The target is the 3-hydroxymyristoyl/3-hydroxydecanoyl-(acyl carrier protein) dehydratase of Owenweeksia hongkongensis.

Target sequence: MTPLVSSKNITRYIPQKAPIIMVGELMSNDENQTVSRLNIEAKNIFCTDGLFMEPGLIENIAQTAALRMGYTASQKEGNEKAPKGFIGAVSKLKVHGFPKIGDTLETTVDIKNEIFGIILIQGTSRVNGEVMAECEMKIFVEDE

Starting minibinder sequence: MAEERMDALLEQIQEQLKDKGADVTKTVKDLFDGKSVPGVDLEEVQAVIDEIDDDISEESKKLIKFIVAVRALFKKLGLI

This is the structural model for those sequences.
């Protein structure tokens, strides 16, 4: 399976740098949905006791949204750089389980509303089809 | 989020930032507690914290505050 953006190139589309990067690959990006993947490694800053913890799950969802914004901007004429996004509001957070080291975390961001620098999303992350976390987020986007 | 887990995560972050000369634990805990940190715009950090949804649990609020503090550390270091 070939990603739209490989892990080698992910930093072209998001402002985060190692080790705060919390997305690995962009798998798909369309009008309503973005899918990312992250291989869970022991060195990940949000791993402890062999598990990928809540801060990582939330950051992974937020950075999948940021990845969507940066990738979408790059596909437009004018070769725009990745926009800056901030987590605004997190609601309806449910954590059902924690990925283990060696797992691949697949995260889906569904666009619920997009109004003038505010994106409302539903984020859902899975390992082998099993839901790990879900929430709603408002992402505030700053223009350069 | 339990304090032992926060401390374990801060140790992980400290290890990966050891070449940066940052005191990760002190910086993140100071920001989490609303204290001033050189090179961080405390008003910007507090504004994000003030936007945390009141409908979520205290555990979730602490989790978001921790994330905001960690992001502020990484922004201070030029890694965001």
């Amino acid at each position: 399976m070939t990603p739209l953006v490989s892990s080698k190139n992910i930093t072209r589309y998001i402002p985060q740098k190692a080790p705060i990067i919390m997305v690995g690959e962009l798998m798909s990006n369309d009008e309503n949905q973005t899918v990312s993947r992250l291989n869970i490694e022991a060195k990940n800053i949000f791993c402890t006791d062999g598990l990928f913890m809540e801060p990582g799950l939330i950051e992974n969802i937020a950075q999948t949204a940021a990845l969507r914004m940066g990738y979408t901007a790059s596909q437009k004429e004018g070769n725009e750089k990745a926009p800056k996004g901030f987590i605004g509001a997190v609601s309806k957070l449910k954590v059902h389980g924690f990925p283990k080291i060696g797992d691949t975390l697949e995260t889906t961001v569904d666009i619920k509303n997009e109004i003038f620098g505010i994106i409302l999303i539903q984020g859902t992350s899975r390992v082998n089809g099993e839901v790990m976390a879900e929430c709603e987020m408002k992402i505030f986007v700053e223009d350069e | 989020m339990a304090e032992e887990r926060m401390d374990a995560l801060l140790e992980q972050i400290q290890e990966q930032l050891k070449d940066k000369g940052a005191d990760v634990t002190k910086t993140v805990k100071d920001l989490f507690d609303g204290k001033s940190v050189p090179g961080v715009d405390l008003e910007e950090v507090q504004a994000v914290i003030d936007e945390i949804d009141d409908d979520i649990s205290e555990e979730s609020k602490k989790l978001i505050k921790f994330i905001v503090a960690v992001r502020a550390l990484f922004k201070k270091l030029g890694l965001i």

All structures and effects described here are computational predictions of the binding interface, not measurements.

## Variant 1: L9->V/I13->A

In the binder's first helix, L9 rests against target F46, T48 and P55, while I13 touches target I45. Shortening both is predicted to impair binding severely, so the starting sequence remains the working design. A13 still meets I45, but V9 reaches only F46. Lost reach across this largely nonpolar patch is a likely cause, although either substitution could contribute.

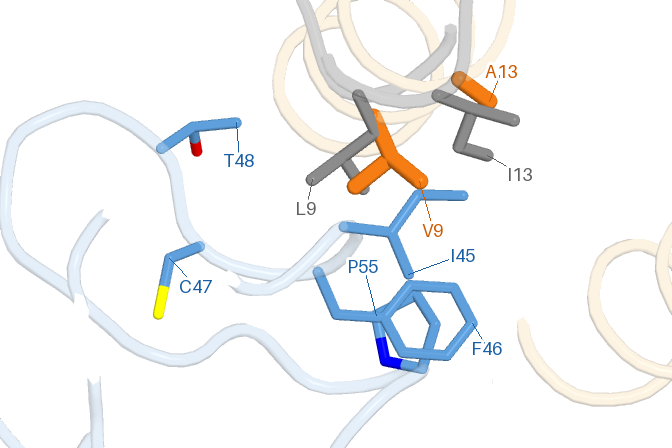
L9->V/I13->A near target I45, F46, T48 and P55, with old side chains in gray, new ones in orange and target residues in blue. Only one of the repeated predictions is pictured each time, with dashes for its possible hydrogen bonds; only those that persist from model to model count as bonds in the text.

## Variant 2: L17->F/I67->Y

Binder L17, in helix 1, touches target P19, and I67, in helix 4, lies against target P55 and I58. The two aromatic replacements are predicted to be tolerated, without a gain, and are not kept. F17 stays on P19, while Y67 adds target I87 and a hydrogen bond to target E59. Binder Q12 and Q16 lose some of their original contacts, which may offset these additions.

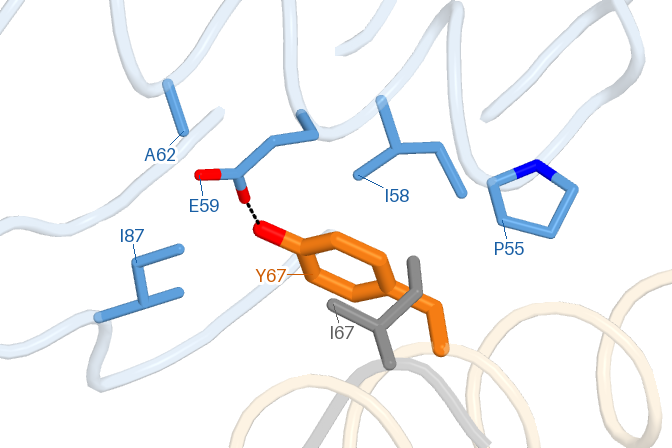
I67->Y among target P55, I58, E59 and I87.

## Variant 3: L9->K/L17->V

This variant puts a charge where binder L9 meets target F46, T48 and P55, and trims L17 beside target P19. The calculation strongly disfavors it. No reliable binding arrangement emerges, so new contacts cannot be described. Burying lysine against a nonpolar surface is plausibly costly, but its effect cannot be separated from the valine's.

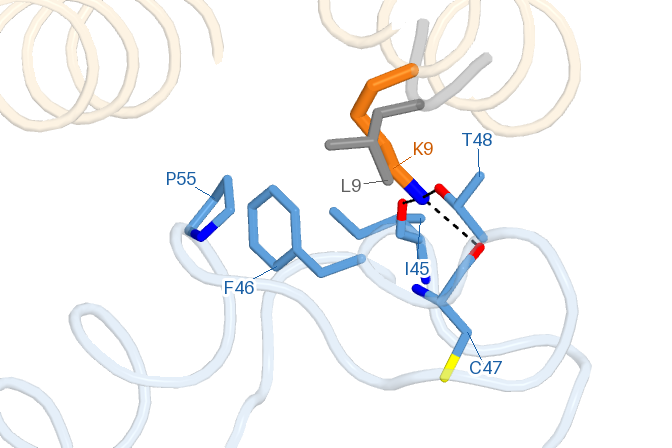
L9->K beside target F46, T48 and P55.

## Variant 4: L9->M/L63->M

Both binder leucines touch target P55: L9 alongside F46 and T48, and L63, from helix 4, alongside E54 and I58. The methionine pair is predicted to improve binding, and this becomes the working design.

M9 keeps target F46 and P55 and trades T48 for M53, while M63 keeps E54 and P55 but leaves I58. Flexible, unbranched side chains may fit better around the proline, though neither is tested alone. The gain comes despite a lost salt bridge between binder R5 and target E54.

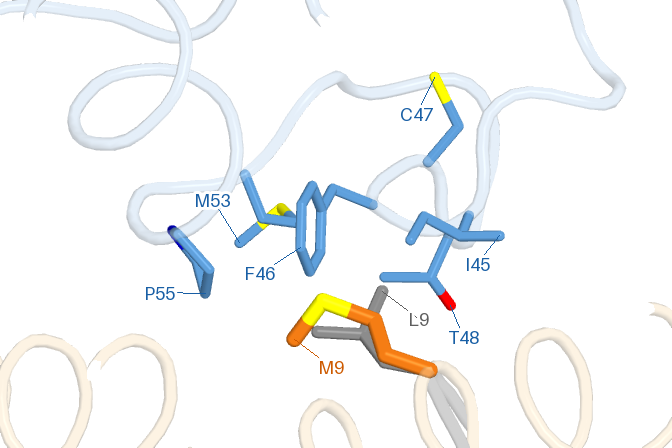
L9->M beside target F46, T48, M53 and P55.

## Variant 5: K75->R/L79->E

Binder K75, in helix 4, forms a salt bridge with target E142. In the binder's tail, L79 lies against target K17, and their backbones share a hydrogen bond. The substitutions are predicted to be damaging. R75 preserves the bridge and adds target F86, but E79 only grazes K17, and binder V70, F74 and I80 each lose some packing. A loosened tail seems the likelier explanation.

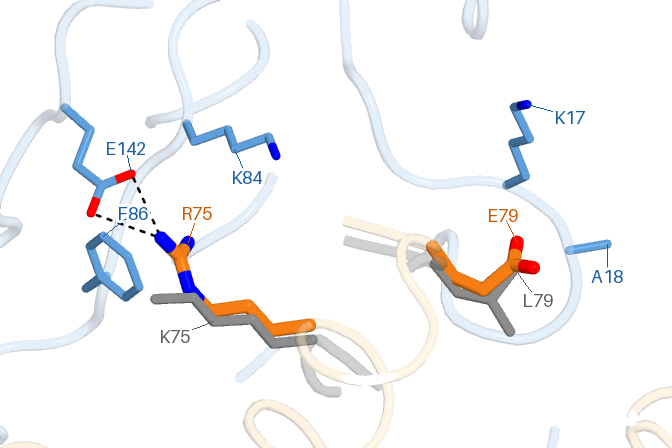
K75->R/L79->E near target K17, F86 and E142.

## Variant 6: Q12->L/Q16->V

These helix 1 glutamines hydrogen-bond to the backbone of a target loop, Q12 at N44 and C47 and Q16 at K43. They also touch target I45 and P19, respectively. Making both nonpolar is predicted to impair binding. L12 and V16 retain the packing but lose the hydrogen bonds, which suggests that this exposed backbone prefers some polar company.

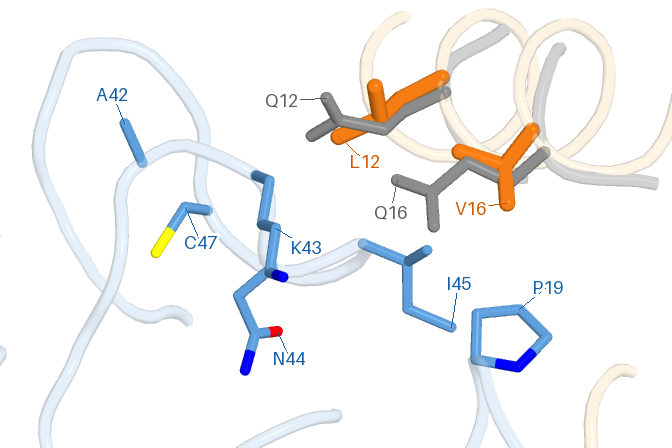
Q12->L/Q16->V near target P19, K43, N44, I45 and C47.

## Variant 7: Q12->N/A47->S

Binder Q12, bonded to target N44 and C47, becomes a shorter amide, while A47 in helix 3 has no consistent target partner. The calculation is indifferent to the pair, and the working design stands. N12 bonds to the backbone of target I45 and C47, and S47 still makes no lasting contact. The loop apparently accepts more than one hydrogen-bonding pattern.

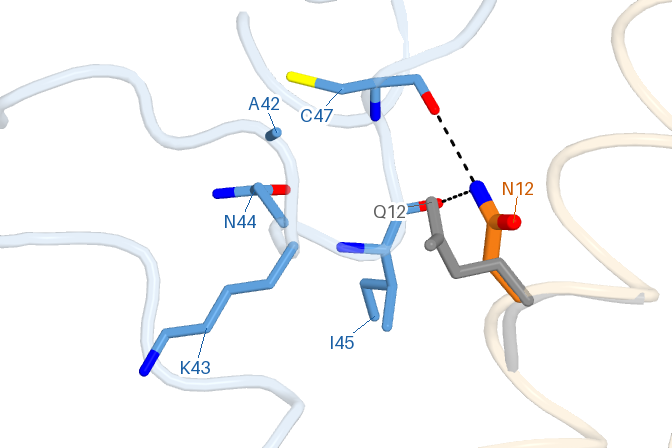
Q12->N beside target N44, I45 and C47.

## Variant 8: Q12->E/F74->I/L79->Q

Binder Q12 bonds to the target loop around N44, F74 in helix 4 covers target P19, I20 and I45, and L79 holds target K17. Replacing all three is predicted to be highly damaging, and the binder can no longer be placed with confidence. An acid near backbone carbonyls, a missing aromatic ring and a more polar tail could each be responsible.

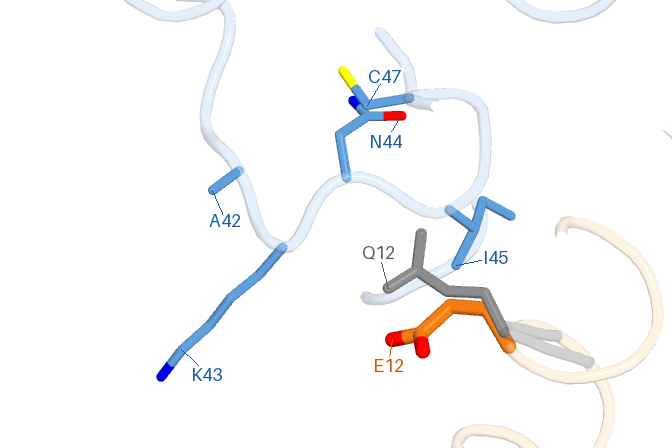
Q12->E beside target K43, N44, I45 and C47.

## Variant 9: I13->L/I80->E

Binder I13 touches target I45, and the terminal I80 sits against target Q16 and I20. This variant is disfavored by the calculation. L13 maintains its contact, whereas E80 keeps only target Q16. A carboxylate is probably a poor partner for the hydrocarbon side chain of I20, though the change at position 13 may also matter.

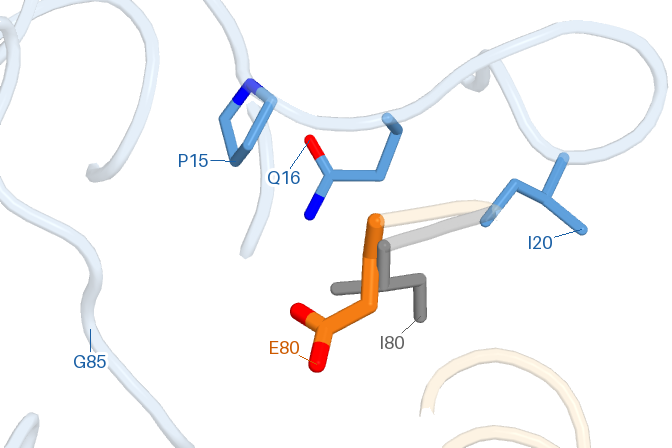
I80->E near target P15, Q16 and I20.

## Variant 10: V48->S/I67->L/F74->M

In helix 3, binder V48 contacts target strand residues I87 and G88. I67 now touches target F46, P55, I58 and E59, and F74 covers P19, I20 and I45. The combination is predicted to be tolerated, but is not carried forward.

L67 keeps the same partners, S48 makes little contact, and M74 loses I45. Binder D53 gains a backbone hydrogen bond with target V90, while the salt bridge from binder K75 disappears. Gains and losses may roughly cancel.

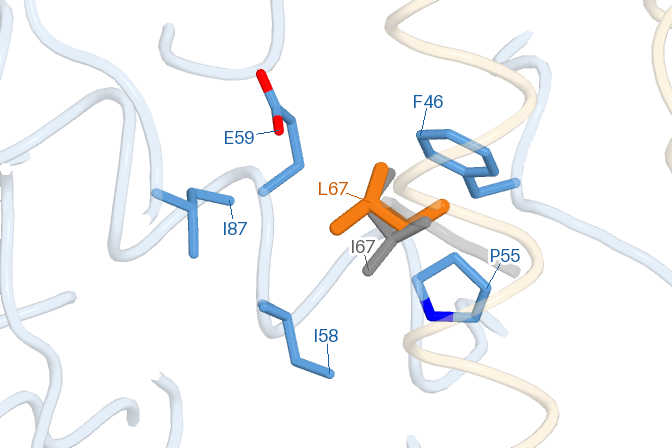
I67->L among target F46, P55, I58 and E59.

## Variant 11: Q12->D/E51->A/I67->W

Binder Q12 bonds to target N44 and C47, E51 in helix 3 skims target G88 to V90, and I67 faces the target helix around I58. Predicted binding is essentially unchanged, so the working design stays.

W67 reaches target I87 and V90 and hydrogen-bonds to E59, but leaves F46. A51 settles on target A89, while D12 loses its hydrogen bonds. As with tyrosine, a larger ring fits at position 67, but losses elsewhere may absorb any benefit.

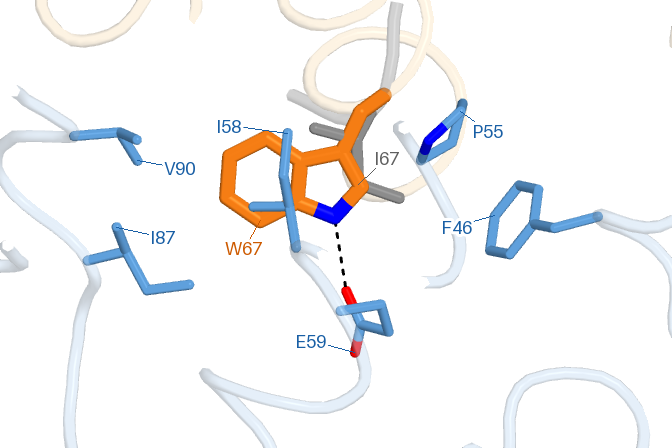
I67->W among target F46, I58, E59, I87 and V90.

## Variant 12: D53->N/L79->I

Binder loop residue D53 touches target S91 and hydrogen-bonds to the backbone of K92, while L79 pairs with target K17. These conservative substitutions are predicted to impair binding greatly. N53 loses the K92 bond, and I79 retains the leucine's interactions. So small a change in contacts does not explain the penalty; the lost charge or the altered branching in the tail might matter.

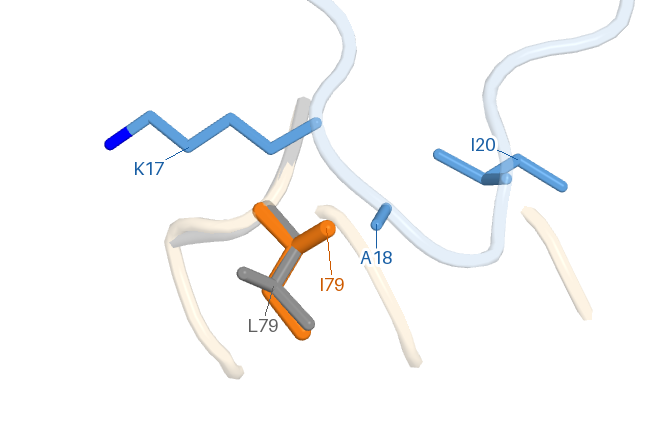
L79->I near target K17, A18 and I20.

## Variant 13: R5->H/F66->V/I80->M

In helix 1, binder R5 touches target T48 and M53 and forms a salt bridge with D49. F66, in helix 4, leans on target P55, and I80 meets target Q16 and I20. The calculation disfavors this set. M80 keeps both partners, but H5 and V66 scarcely reach theirs, and the D49 bridge is gone. The two shortened side chains are therefore the likelier cause.

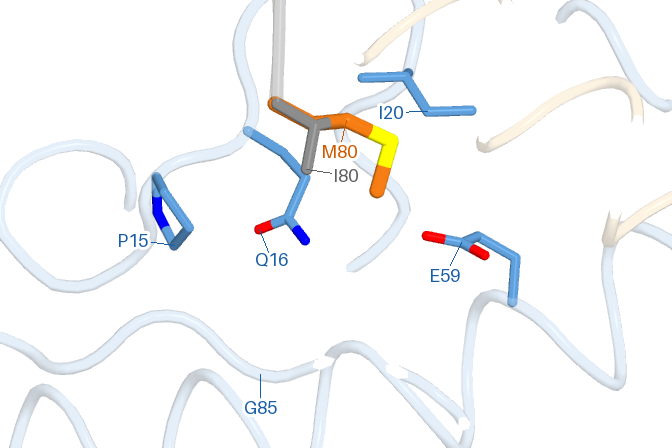
I80->M near target P15, Q16 and I20.

## Variant 14: Q16->V/V48->L/G78->E

Binder Q16 touches target P19 and bonds to K43, V48 contacts target I87 and G88, and G78 in the tail brushes target K17. The changes are predicted to be neutral and are left behind. V16 keeps only P19, L48 keeps only G88, and E78 remains peripheral. Because V16 is accommodated here, L12 becomes the stronger suspect in variant 6.

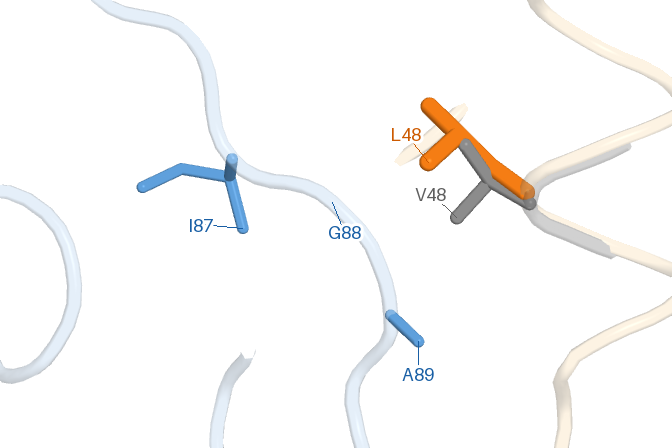
V48->L beside target I87, G88 and A89.

## Variant 15: Q12->A/D53->W

Both binder residues hydrogen-bond to target backbone, Q12 at N44 and C47 and D53 at K92. Their replacement is predicted to be very damaging. A12 has only a glancing contact with target I45, as does W53 with target V90. Removing polar contacts at two separate sites may be the reason, and this is another large loss involving D53.

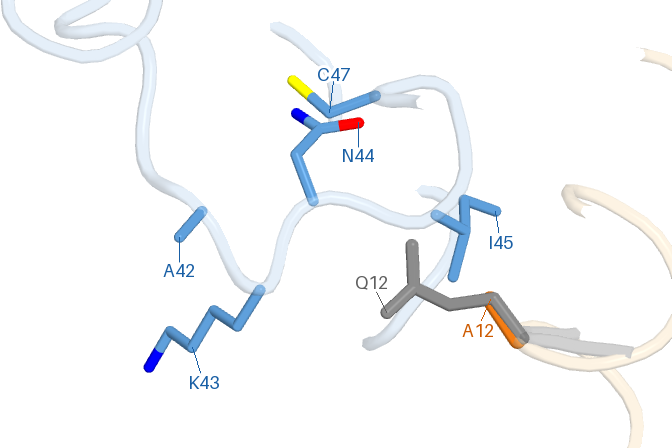
Q12->A beside target N44, I45 and C47.

## Variant 16: V48->S/E51->G/I67->L

Binder V48 sits on target I87 and G88, E51 skims the same strand through V90, and I67 contacts target F46, P55, I58 and E59. This combination is predicted to be advantageous and becomes the working design.

S48 hydrogen-bonds to the backbone of target I87, and binder G51 and D53 both form backbone hydrogen bonds with target V90. L67 retains its partners. Variant 10 shares S48 and L67, so the difference points to adding G51, keeping F74, or both. Glycine may let the binder's backbone approach the strand more closely.

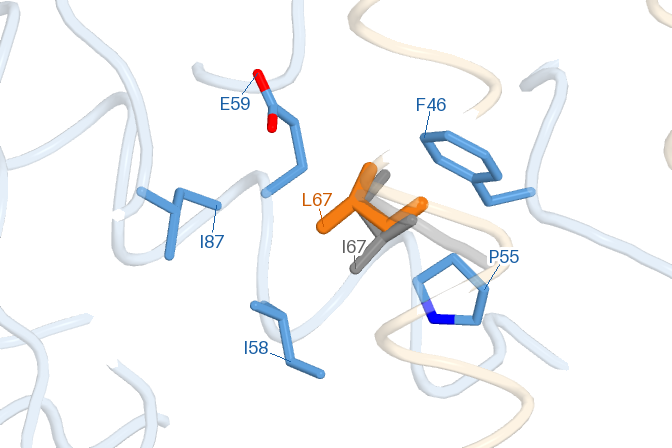
I67->L among target F46, P55, I58, E59 and I87.

## Variant 17: I52->Y/I80->L

Binder loop residue I52 lightly contacts target V90. I80 rests on target Q16 and I20, with a backbone hydrogen bond to target K84. The pair is predicted to impair binding. Y52 packs against V90, but L80 loses I20 and K84, and binder S48 loses its bond to target I87. The tyrosine may disturb the fit along the strand, or leucine may suit the terminal site less well.

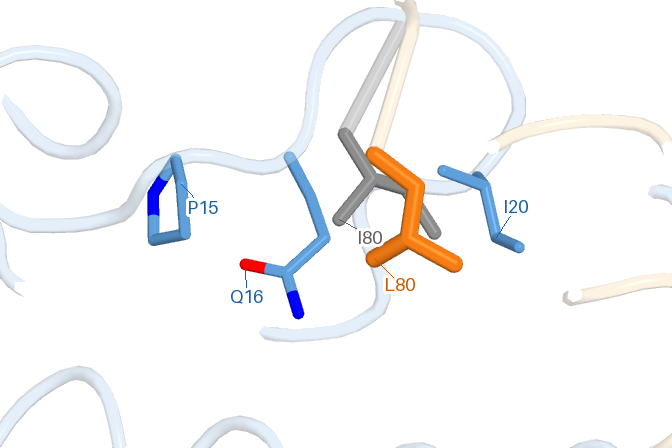
I80->L near target P15, Q16 and I20.

## What the predictions favor

The best design overall is variant 16, which carries L9->M/V48->S/E51->G/L63->M/I67->L and is predicted to bind far better than the start.

Final sequence: MAEERMDAMLEQIQEQLKDKGADVTKTVKDLFDGKSVPGVDLEEVQASIDGIDDDISEESKKMIKFLVAVRALFKKLGLI

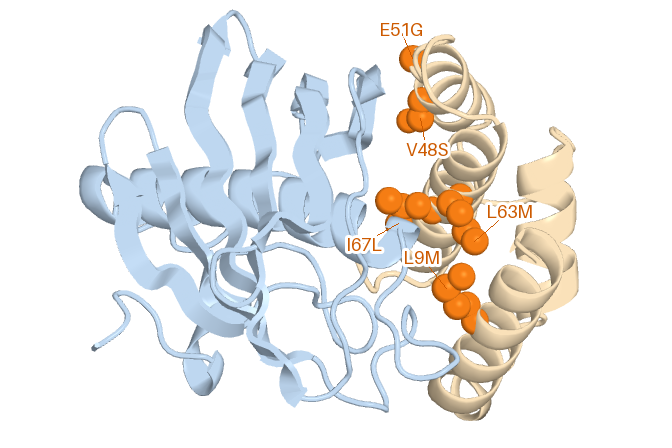
The final complex, with the target in pale blue, the binder in pale orange and side chains that differ from the start as orange spheres.

The predictions favor a nonpolar center over target F46, P55 and I58, supplied by binder positions 9, 63, 64, 66 and 67. Methionines at 9 and 63 are favored as a pair, while 67 accommodates aliphatic or aromatic side chains. Along the target strand from I87 to V90, the preferred arrangement uses small residues, binder S48 and G51, to hydrogen-bond with the backbone, with D53 retained beside them.

Around this center, the favored binder keeps a polar residue such as glutamine or asparagine at 12, a large nonpolar one at 74, and L79 and I80 against target K17 and I20. Binder R5, R71 and K75 pair with target D49, E59 and E142.

Since substitutions are tested in groups, the cautions are inferences. The predictions argue against a short or charged residue at 9, replacing D53, shortening 5 and 66 together, and placing acids at 79 or 80.